A phenylalanine, the first of an adjacent pair on a lysine-rich helix, lay at the centre of the site modelled on small ribosomal subunit protein uS19 from Rhodopirellula baltica. The binder was an antibody Fv. All structures and outcomes described here were computed, and none was measured.

Target sequence: MSRSSKKGPFVDPKVFFKVQKAAETGSKEPIKTWARSCTIVPEFVNVTFMVHNGRQHIKVLVTEDMVGHKLGEFAPTRTFKGHGGKGKR

Starting design: VH: EVQLVQSGAEVKKPGESLKISCKGSGYNSRRAVTGWVRQMPGKGLEWMGLIIIKLSYTEYSPSFQGQVTISADKSITTAYLQWSSLKASDTAMYYCARLQYDRSVFVGSWGQGTLVTVSS VL: DIVMTQTPLSSPVTLGQPASISCRSSQSLLDGEGVQKLSWLQQRPGQPPRLLIYEASTRYSGVPDRFSGSGAGTDFTLKISRVEAEDVGVYYCMQELARARTFGGGTKVEIK

A model of the two together, with the target as the first chain:
Amino acid sequence: MSRSSKKGPFVDPKVFFKVQKAAETGSKEPIKTWARSCTIVPEFVNVTFMVHNGRQHIKVLVTEDMVGHKLGEFAPTRTFKGHGGKGKR
Amino acid sequence: EVQLVQSGAEVKKPGESLKISCKGSGYNSRRAVTGWVRQMPGKGLEWMGLIIIKLSYTEYSPSFQGQVTISADKSITTAYLQWSSLKASDTAMYYCARLQYDRSVFVGSWGQGTLVTVSS
Amino acid sequence: DIVMTQTPLSSPVTLGQPASISCRSSQSLLDGEGVQKLSWLQQRPGQPPRLLIYEASTRYSGVPDRFSGSGAGTDFTLKISRVEAEDVGVYYCMQELARARTFGGGTKVEIK
Repeated sequence: MSRSSKKGPFVDPKVFFKVQKAAETGSKEPIKTWARSCTIVPEFVNVTFMVHNGRQHIKVLVTEDMVGHKLGEFAPTRTFKGHGGKGKR
Repeated sequence: EVQLVQSGAEVKKPGESLKISCKGSGYNSRRAVTGWVRQMPGKGLEWMGLIIIKLSYTEYSPSFQGQVTISADKSITTAYLQWSSLKASDTAMYYCARLQYDRSVFVGSWGQGTLVTVSS
Repeated sequence: DIVMTQTPLSSPVTLGQPASISCRSSQSLLDGEGVQKLSWLQQRPGQPPRLLIYEASTRYSGVPDRFSGSGAGTDFTLKISRVEAEDVGVYYCMQELARARTFGGGTKVEIK
């Protein structure tokens, strides 16, 4: 559907603002964020984020091959190991 | 302190195009995010959308998607609101506002408003 | 969209007396960082809006301390402890949780 295909990926203005401010001040501190649905833009490359996964913040260093993906893809909501229920034992 | 200066009042006829502007006076405006708000005569405030000027990234409120165009000229830190074909119902005061994201998101600075009158 | 409901629609107040304005949202305005994404704006006659309170209870720079905000979740209150003549105008709550910001319908404060 042409209407849907024109919709650009979401960029969180708060995340963008924080990245630009860090660049301007020279800060290397990881940027703490909850914006899992924010698209990674080229301006985020070489920035370290602390992305919340629902339980804790996961450290994410953005690389060029991540551009176009969402921040949350690199901070999974849980470790999948299949041992969450003791009922199997 | 950063000021937002909007273009002057406009009197138009239905079907005409219009582009109004909002210029920020901030020195380092690479982080500039500008929102647009409509206030119809005697009515409350309505959020129209925003632009991240450096990226030309826009978001529109659902009511305004496809009804207006938000754009920018990043070389002069100016945001625009544009109609391709005005309607009488577009008669309103239009405000721009700077979204600030330092610790929290809030709408801190406001332009003086641009009155748009559309009448036959 | 998050619906914002303000009461009262009009609040005539005697000079020097308190005013209280309520705002209710159709869903919680608490974000993932524990911040209440609720702001209060004042619009004096013939002027653009100005920010009074953000994060439900934080006064913006230059706002007199007779203005205070409180509340959490879906219920928020703006209080003016002693209404002055310059407080005449329309007050709006605004949520900034969702991408599509929405405003309450406004509360007119006037001197009776």

Residues are numbered sequentially along each chain, not by an antibody scheme. Binder residues are marked heavy or light, and the others belong to the target. Each mutant was compared with the working design, the best obtained up to that point.

## Heavy N28→S and D102→P

The mutant with heavy N28→S and heavy D102→P was predicted to associate with the target far less readily than the starting design. Heavy N28, in CDR-H1, had hydrogen-bonded to E24, while heavy D102, in CDR-H3, had rested against F17 and formed a salt bridge with K21. No reliable pose emerged for the mutant. Serine has a shorter reach, and proline removes the charge while constraining the backbone, so either could have been responsible.

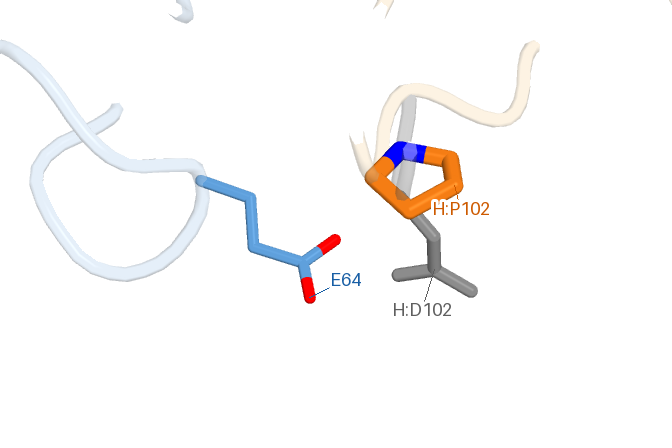
Heavy D102→P near target E64, with the old binder laid onto the new pose, the old side chain in gray, the new in orange and the target in blue. Dashes in these pictures mark polar contacts in a single prediction; the description keeps to bonds found in a majority of the models.

## Heavy R31→M and Y101→V

Carrying heavy R31→M and heavy Y101→V, the binder formed a weaker predicted interaction than the working design. Heavy R31 had stretched from CDR-H1 along F17, Q20 and K21 to pair with E24, and heavy Y101, in CDR-H3, had covered P13, K14 and F17. The new contacts were uncertain, but methionine cannot form a salt bridge and valine offers much less surface than tyrosine.

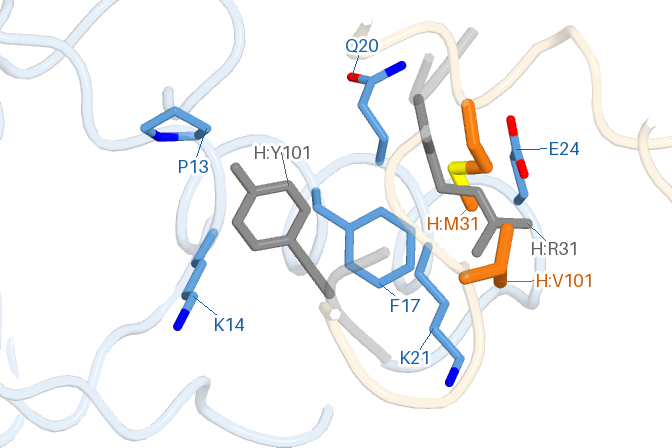
Heavy R31→M and Y101→V with target P13, K14, F17, Q20, K21 and E24.

## Heavy V33→D and R103→K

Grafting heavy V33→D and heavy R103→K onto the working design greatly loosened its modelled grip. Heavy V33, in CDR-H1, had sat against P13, whereas heavy R103, in CDR-H3, had only grazed K14. The mutant could not be placed with confidence. Burying a carboxylate against a nonpolar surface seemed the likelier problem, although the edits were not separated.

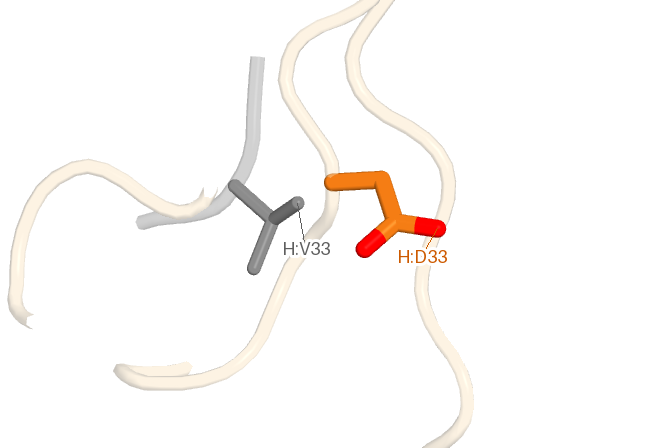
Heavy V33→D, with the old binder laid onto the new pose and no target residue near enough to draw.

## Heavy E59→I and light E33→A

With heavy E59→I and light E33→A, the binder's computed hold was much weaker. Heavy E59, in CDR-H2, had merely brushed F10, V11 and P13, but light E33, in CDR-L1, had paired with K14 and leaned on W34. Alanine has neither the charge nor the length for that role, which may explain why no dependable pose was found.

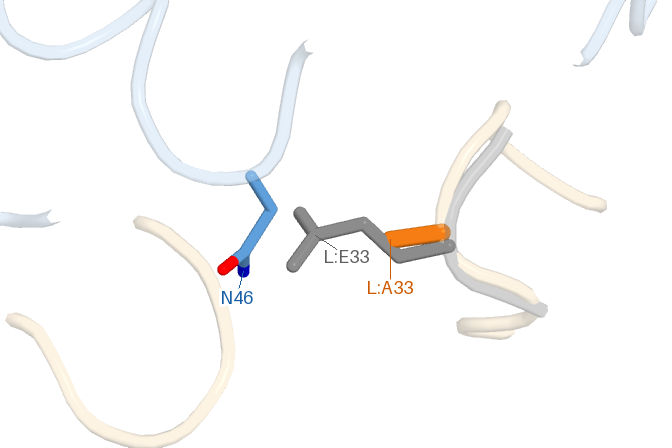
Light E33→A near target N46, with the old binder superimposed on the new pose.

## Heavy R30→K and light E33→V

Modelling of heavy R30→K with light E33→V indicated severely impaired binding. Heavy R30, in CDR-H1, had made only glancing contact with F16, Q20 and E24, and its replacement kept the charge. The pose was again unresolved. Both mutants lacking light E33 thus fared badly, suggesting that its salt bridge to K14 mattered, though each carried a second edit.

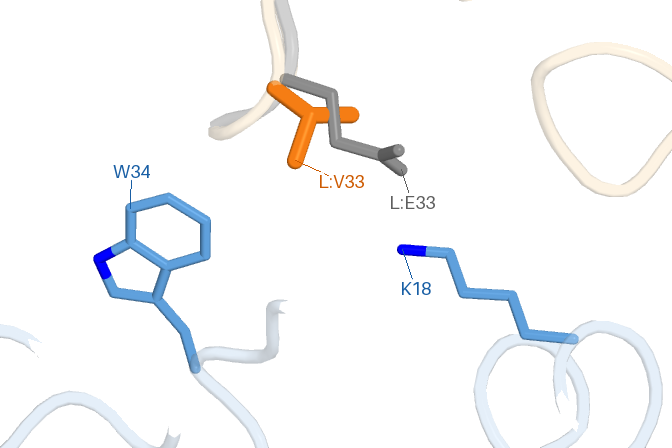
Light E33→V near target K18 and W34, with the old binder superimposed on the new pose.

## Heavy L55→I and Y101→K

The mutant bearing heavy L55→I and heavy Y101→K was predicted to associate more readily than the working design, and replaced it. In CDR-H2, heavy L55 had touched F16, and isoleucine also reached V11 and E43. Heavy K101 kept the tyrosine's contacts with K14 and F17 and exchanged P13 for K18. A lysine among lysines is electrostatically surprising, but its hydrocarbon stem may have suited the ring of F17.

Elsewhere, heavy V33 gained F16 and F17 and heavy V105 gained P13, while heavy L50 left P13 and heavy N28 lost its hydrogen bond to E24. The benefit may have come from this wider repacking and could not be assigned to either edit.

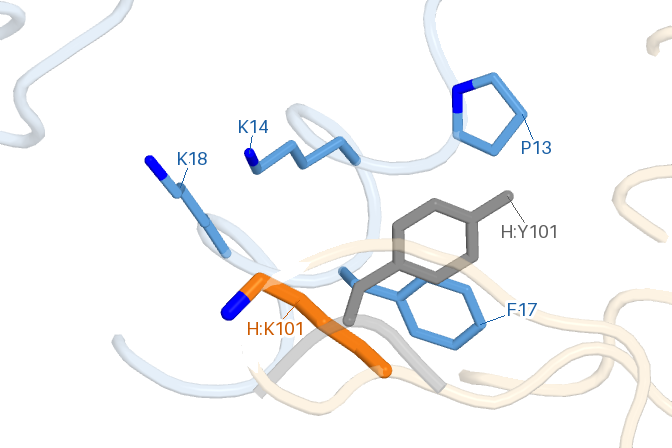
Heavy Y101→K with target P13, K14, F17 and K18.

## Heavy K54→G and I55→F

Carrying heavy K54→G and heavy I55→F, the binder formed a far weaker predicted interaction than the working design. Both CDR-H2 residues had lain against F16, and heavy K54 had also hydrogen-bonded to Q20. The new arrangement was uncertain. Glycine may have uncovered F16 and slackened the loop, or the rigid phenyl ring may have overfilled the space beside it.

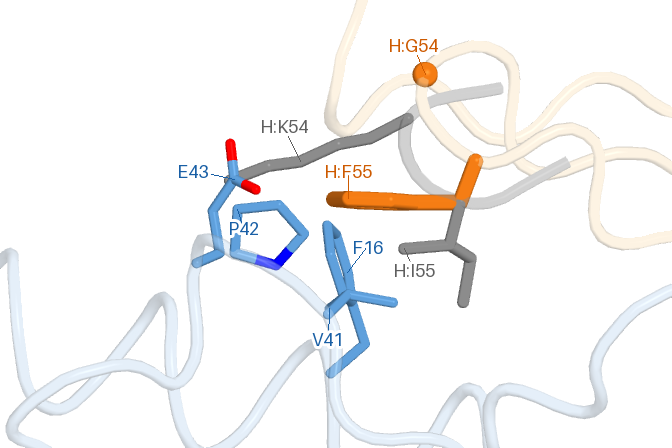
Heavy K54→G and I55→F near target F16, V41, P42 and E43, with the old binder laid onto the new pose.

## Heavy Y57→K and L99→F

Introducing heavy Y57→K and heavy L99→F sharply loosened the working design's computed grip. Heavy Y57, in CDR-H2, had lain on F10 and V11 and hydrogen-bonded to the V11 backbone, while heavy L99, in CDR-H3, had met F17. No trustworthy pose resulted. Lysine probably could not replace the combination of ring and hydroxyl, and phenylalanine may have crowded F17.

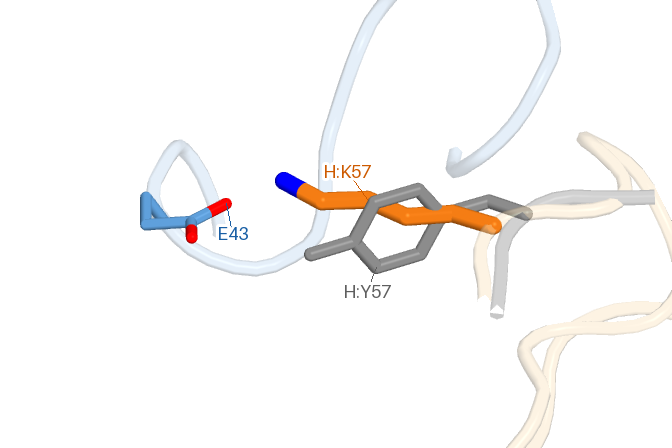
Heavy Y57→K near target E43, with the old binder laid onto the new pose.

## Heavy V33→L and L99→V

In the mutant with heavy V33→L and heavy L99→V, the predicted hold was much weaker. Heavy V33 had fitted against F16 and F17, with heavy L99 also on F17, and their replacements could not be located reliably. Since both edits preserved hydrophobic character, size and branching appeared to matter opposite the phenylalanine pair.

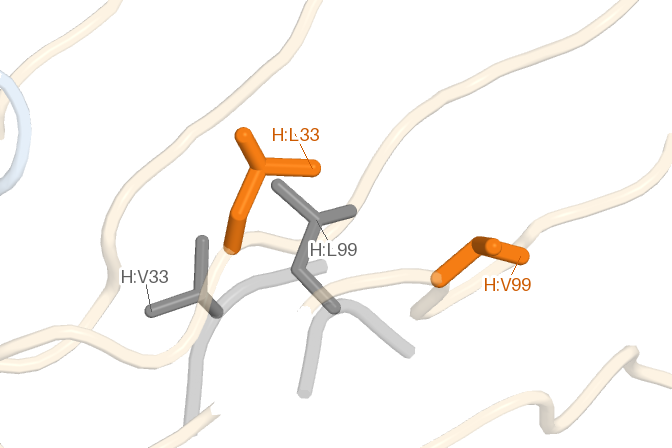
Heavy V33→L and L99→V, with the old binder laid onto the new pose and no target residue near enough to draw.

## Heavy K54→L and I55→L

Modelling of heavy K54→L with heavy I55→L indicated greatly improved binding, and both edits were carried forward. Heavy L54 gave up the hydrogen bond to Q20 but stayed on F16. Heavy L55, the starting residue restored, kept F16 and E43 and met V41 instead of V11. Heavy I52 picked up V11, and heavy N28 regained its bond to E24.

The leucines plausibly gave F16 a more nonpolar cover while removing a positive charge near a basic target. The return of heavy L55 also showed that isoleucine was not required there.

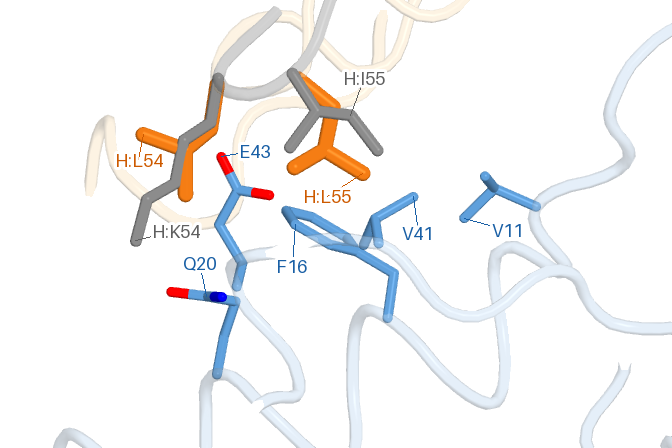
Heavy K54→L and I55→L with target V11, F16, Q20, V41 and E43.

## Light G32→D and K37→V

The mutant with light G32→D and light K37→V was expected to associate more readily than the working design, and took its place. At the start, the backbone of light G32 had hydrogen-bonded to W34 and light K37 had stood near the like-charged K14, but by now neither CDR-L1 residue made a steady contact. Light D32 settled against W34, while light V37 made no lasting contact.

New salt bridges joined light D31 to K14 and light E33 to K18. Both edits made the loop more negative, which probably helped its existing carboxylates engage these lysines.

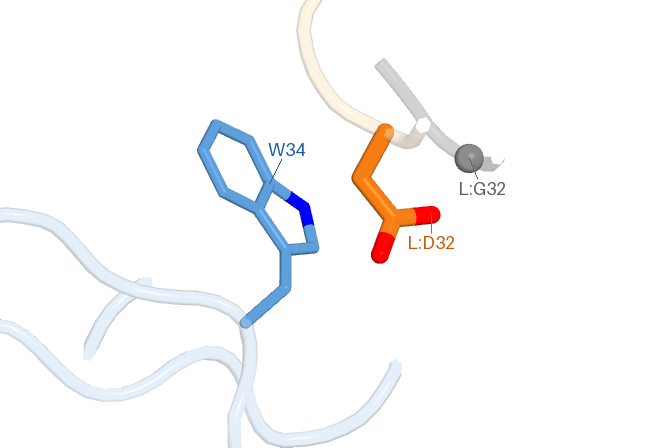
Light G32→D with target W34.

## Heavy I52→R and light R99→H

Carrying heavy I52→R and light R99→H, the binder formed a far weaker modelled interaction than the working design. Heavy I52, in CDR-H2, had nestled among V11, P13 and F16, and light R99, in CDR-L3, had rested on F10. The mutant had no well-defined pose. A long, charged arginine was probably ill suited to that nonpolar patch, although the shorter histidine may also have contributed.

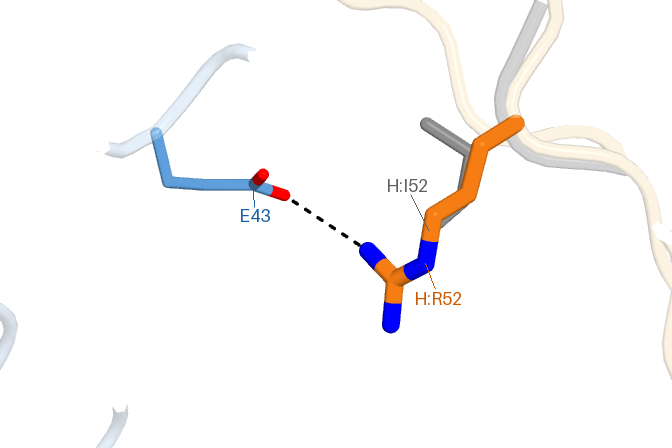
Heavy I52→R near target E43, with the old binder superimposed on the new pose.

## Heavy R31→T and Q100→P

Grafting heavy R31→T and heavy Q100→P onto the working design greatly loosened its predicted grip. Heavy R31 had lain along F17 and K21 and paired with E24, whereas threonine reached only Q20. In CDR-H3, heavy P100 skimmed F17 as the glutamine had. The pose shifted, parting heavy V33 from both phenylalanines and heavy I52 from V11. Loss of the arginine anchor, a loop distorted by proline, or both could have disturbed the core.

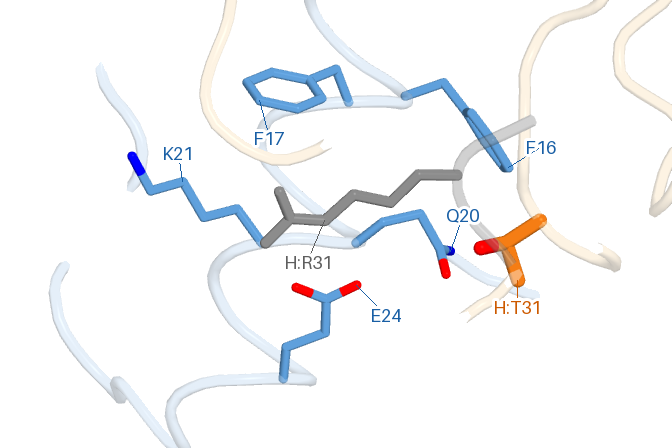
Heavy R31→T with target F16, F17, Q20, K21 and E24.

## Heavy E59→Y and light R99→F

With heavy E59→Y and light R99→F, the binder's computed hold was much weaker. Heavy E59 had grazed F10, and tyrosine found no steady partner. Light F99 kept the arginine's contact with F10 and added D12 and P13, while heavy V105 lost P13. These contacts did not readily explain so large a decline.

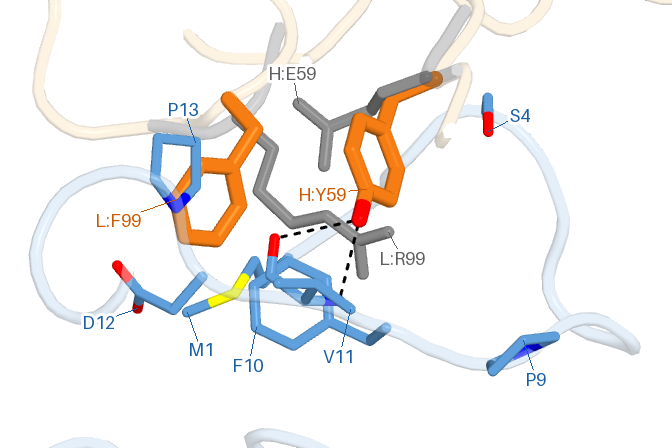
Heavy E59→Y and light R99→F with target residues including P9, F10, V11, D12 and P13.

## Heavy L99→I and Q100→M

Modelling of heavy L99→I with heavy Q100→M indicated essentially unaltered binding, and the working design was retained. Both original residues had only skimmed F17 at this stage. Heavy I99 met the ring more fully and heavy M100 remained marginal, so the added packing brought no evident net benefit.

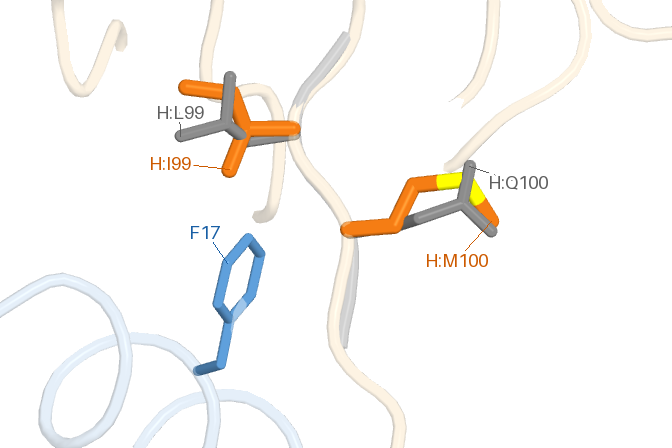
Heavy L99→I and Q100→M with target F17.

## The resulting interface

The best design overall carried heavy K54→L, heavy Y101→K, light G32→D and light K37→V. It was predicted to bind far better than the start, through a confidently modelled interface.

Final design: VH: EVQLVQSGAEVKKPGESLKISCKGSGYNSRRAVTGWVRQMPGKGLEWMGLIIILLSYTEYSPSFQGQVTISADKSITTAYLQWSSLKASDTAMYYCARLQKDRSVFVGSWGQGTLVTVSS VL: DIVMTQTPLSSPVTLGQPASISCRSSQSLLDDEGVQVLSWLQQRPGQPPRLLIYEASTRYSGVPDRFSGSGAGTDFTLKISRVEAEDVGVYYCMQELARARTFGGGTKVEIK

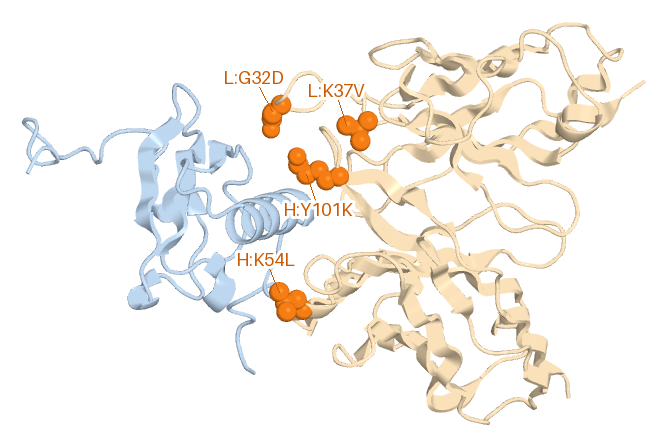
The whole final complex, with the target in pale blue, the binder in pale orange and side chains that differ from the start as orange spheres.

The predictions favored a closely fitted aliphatic core around F16 and F17, formed by a small valine at heavy 33, isoleucine at heavy 52 and leucines at heavy 54 and 55, with heavy K101 and heavy V105 over K14 and F17. On one flank they favored a long, positive side chain at heavy 31 to pair with E24, supported by a hydrogen bond from heavy N28. On another, heavy Y57 supplied a ring for F10 and a hydrogen bond to the V11 backbone, with light R99 also on F10. Opposite K14, K18 and W34, they favored acidic residues at light 31 to 33.

Mutants fared poorly in the predictions when they put charge at heavy 33, 52 or 57, enlarged heavy 33, or removed heavy R31 or light E33. The same held for phenylalanine at heavy 55, heavy 99 or light 99, glycine at heavy 54, and proline in CDR-H3. Because the edits came in pairs, each of these preferences remained an inference.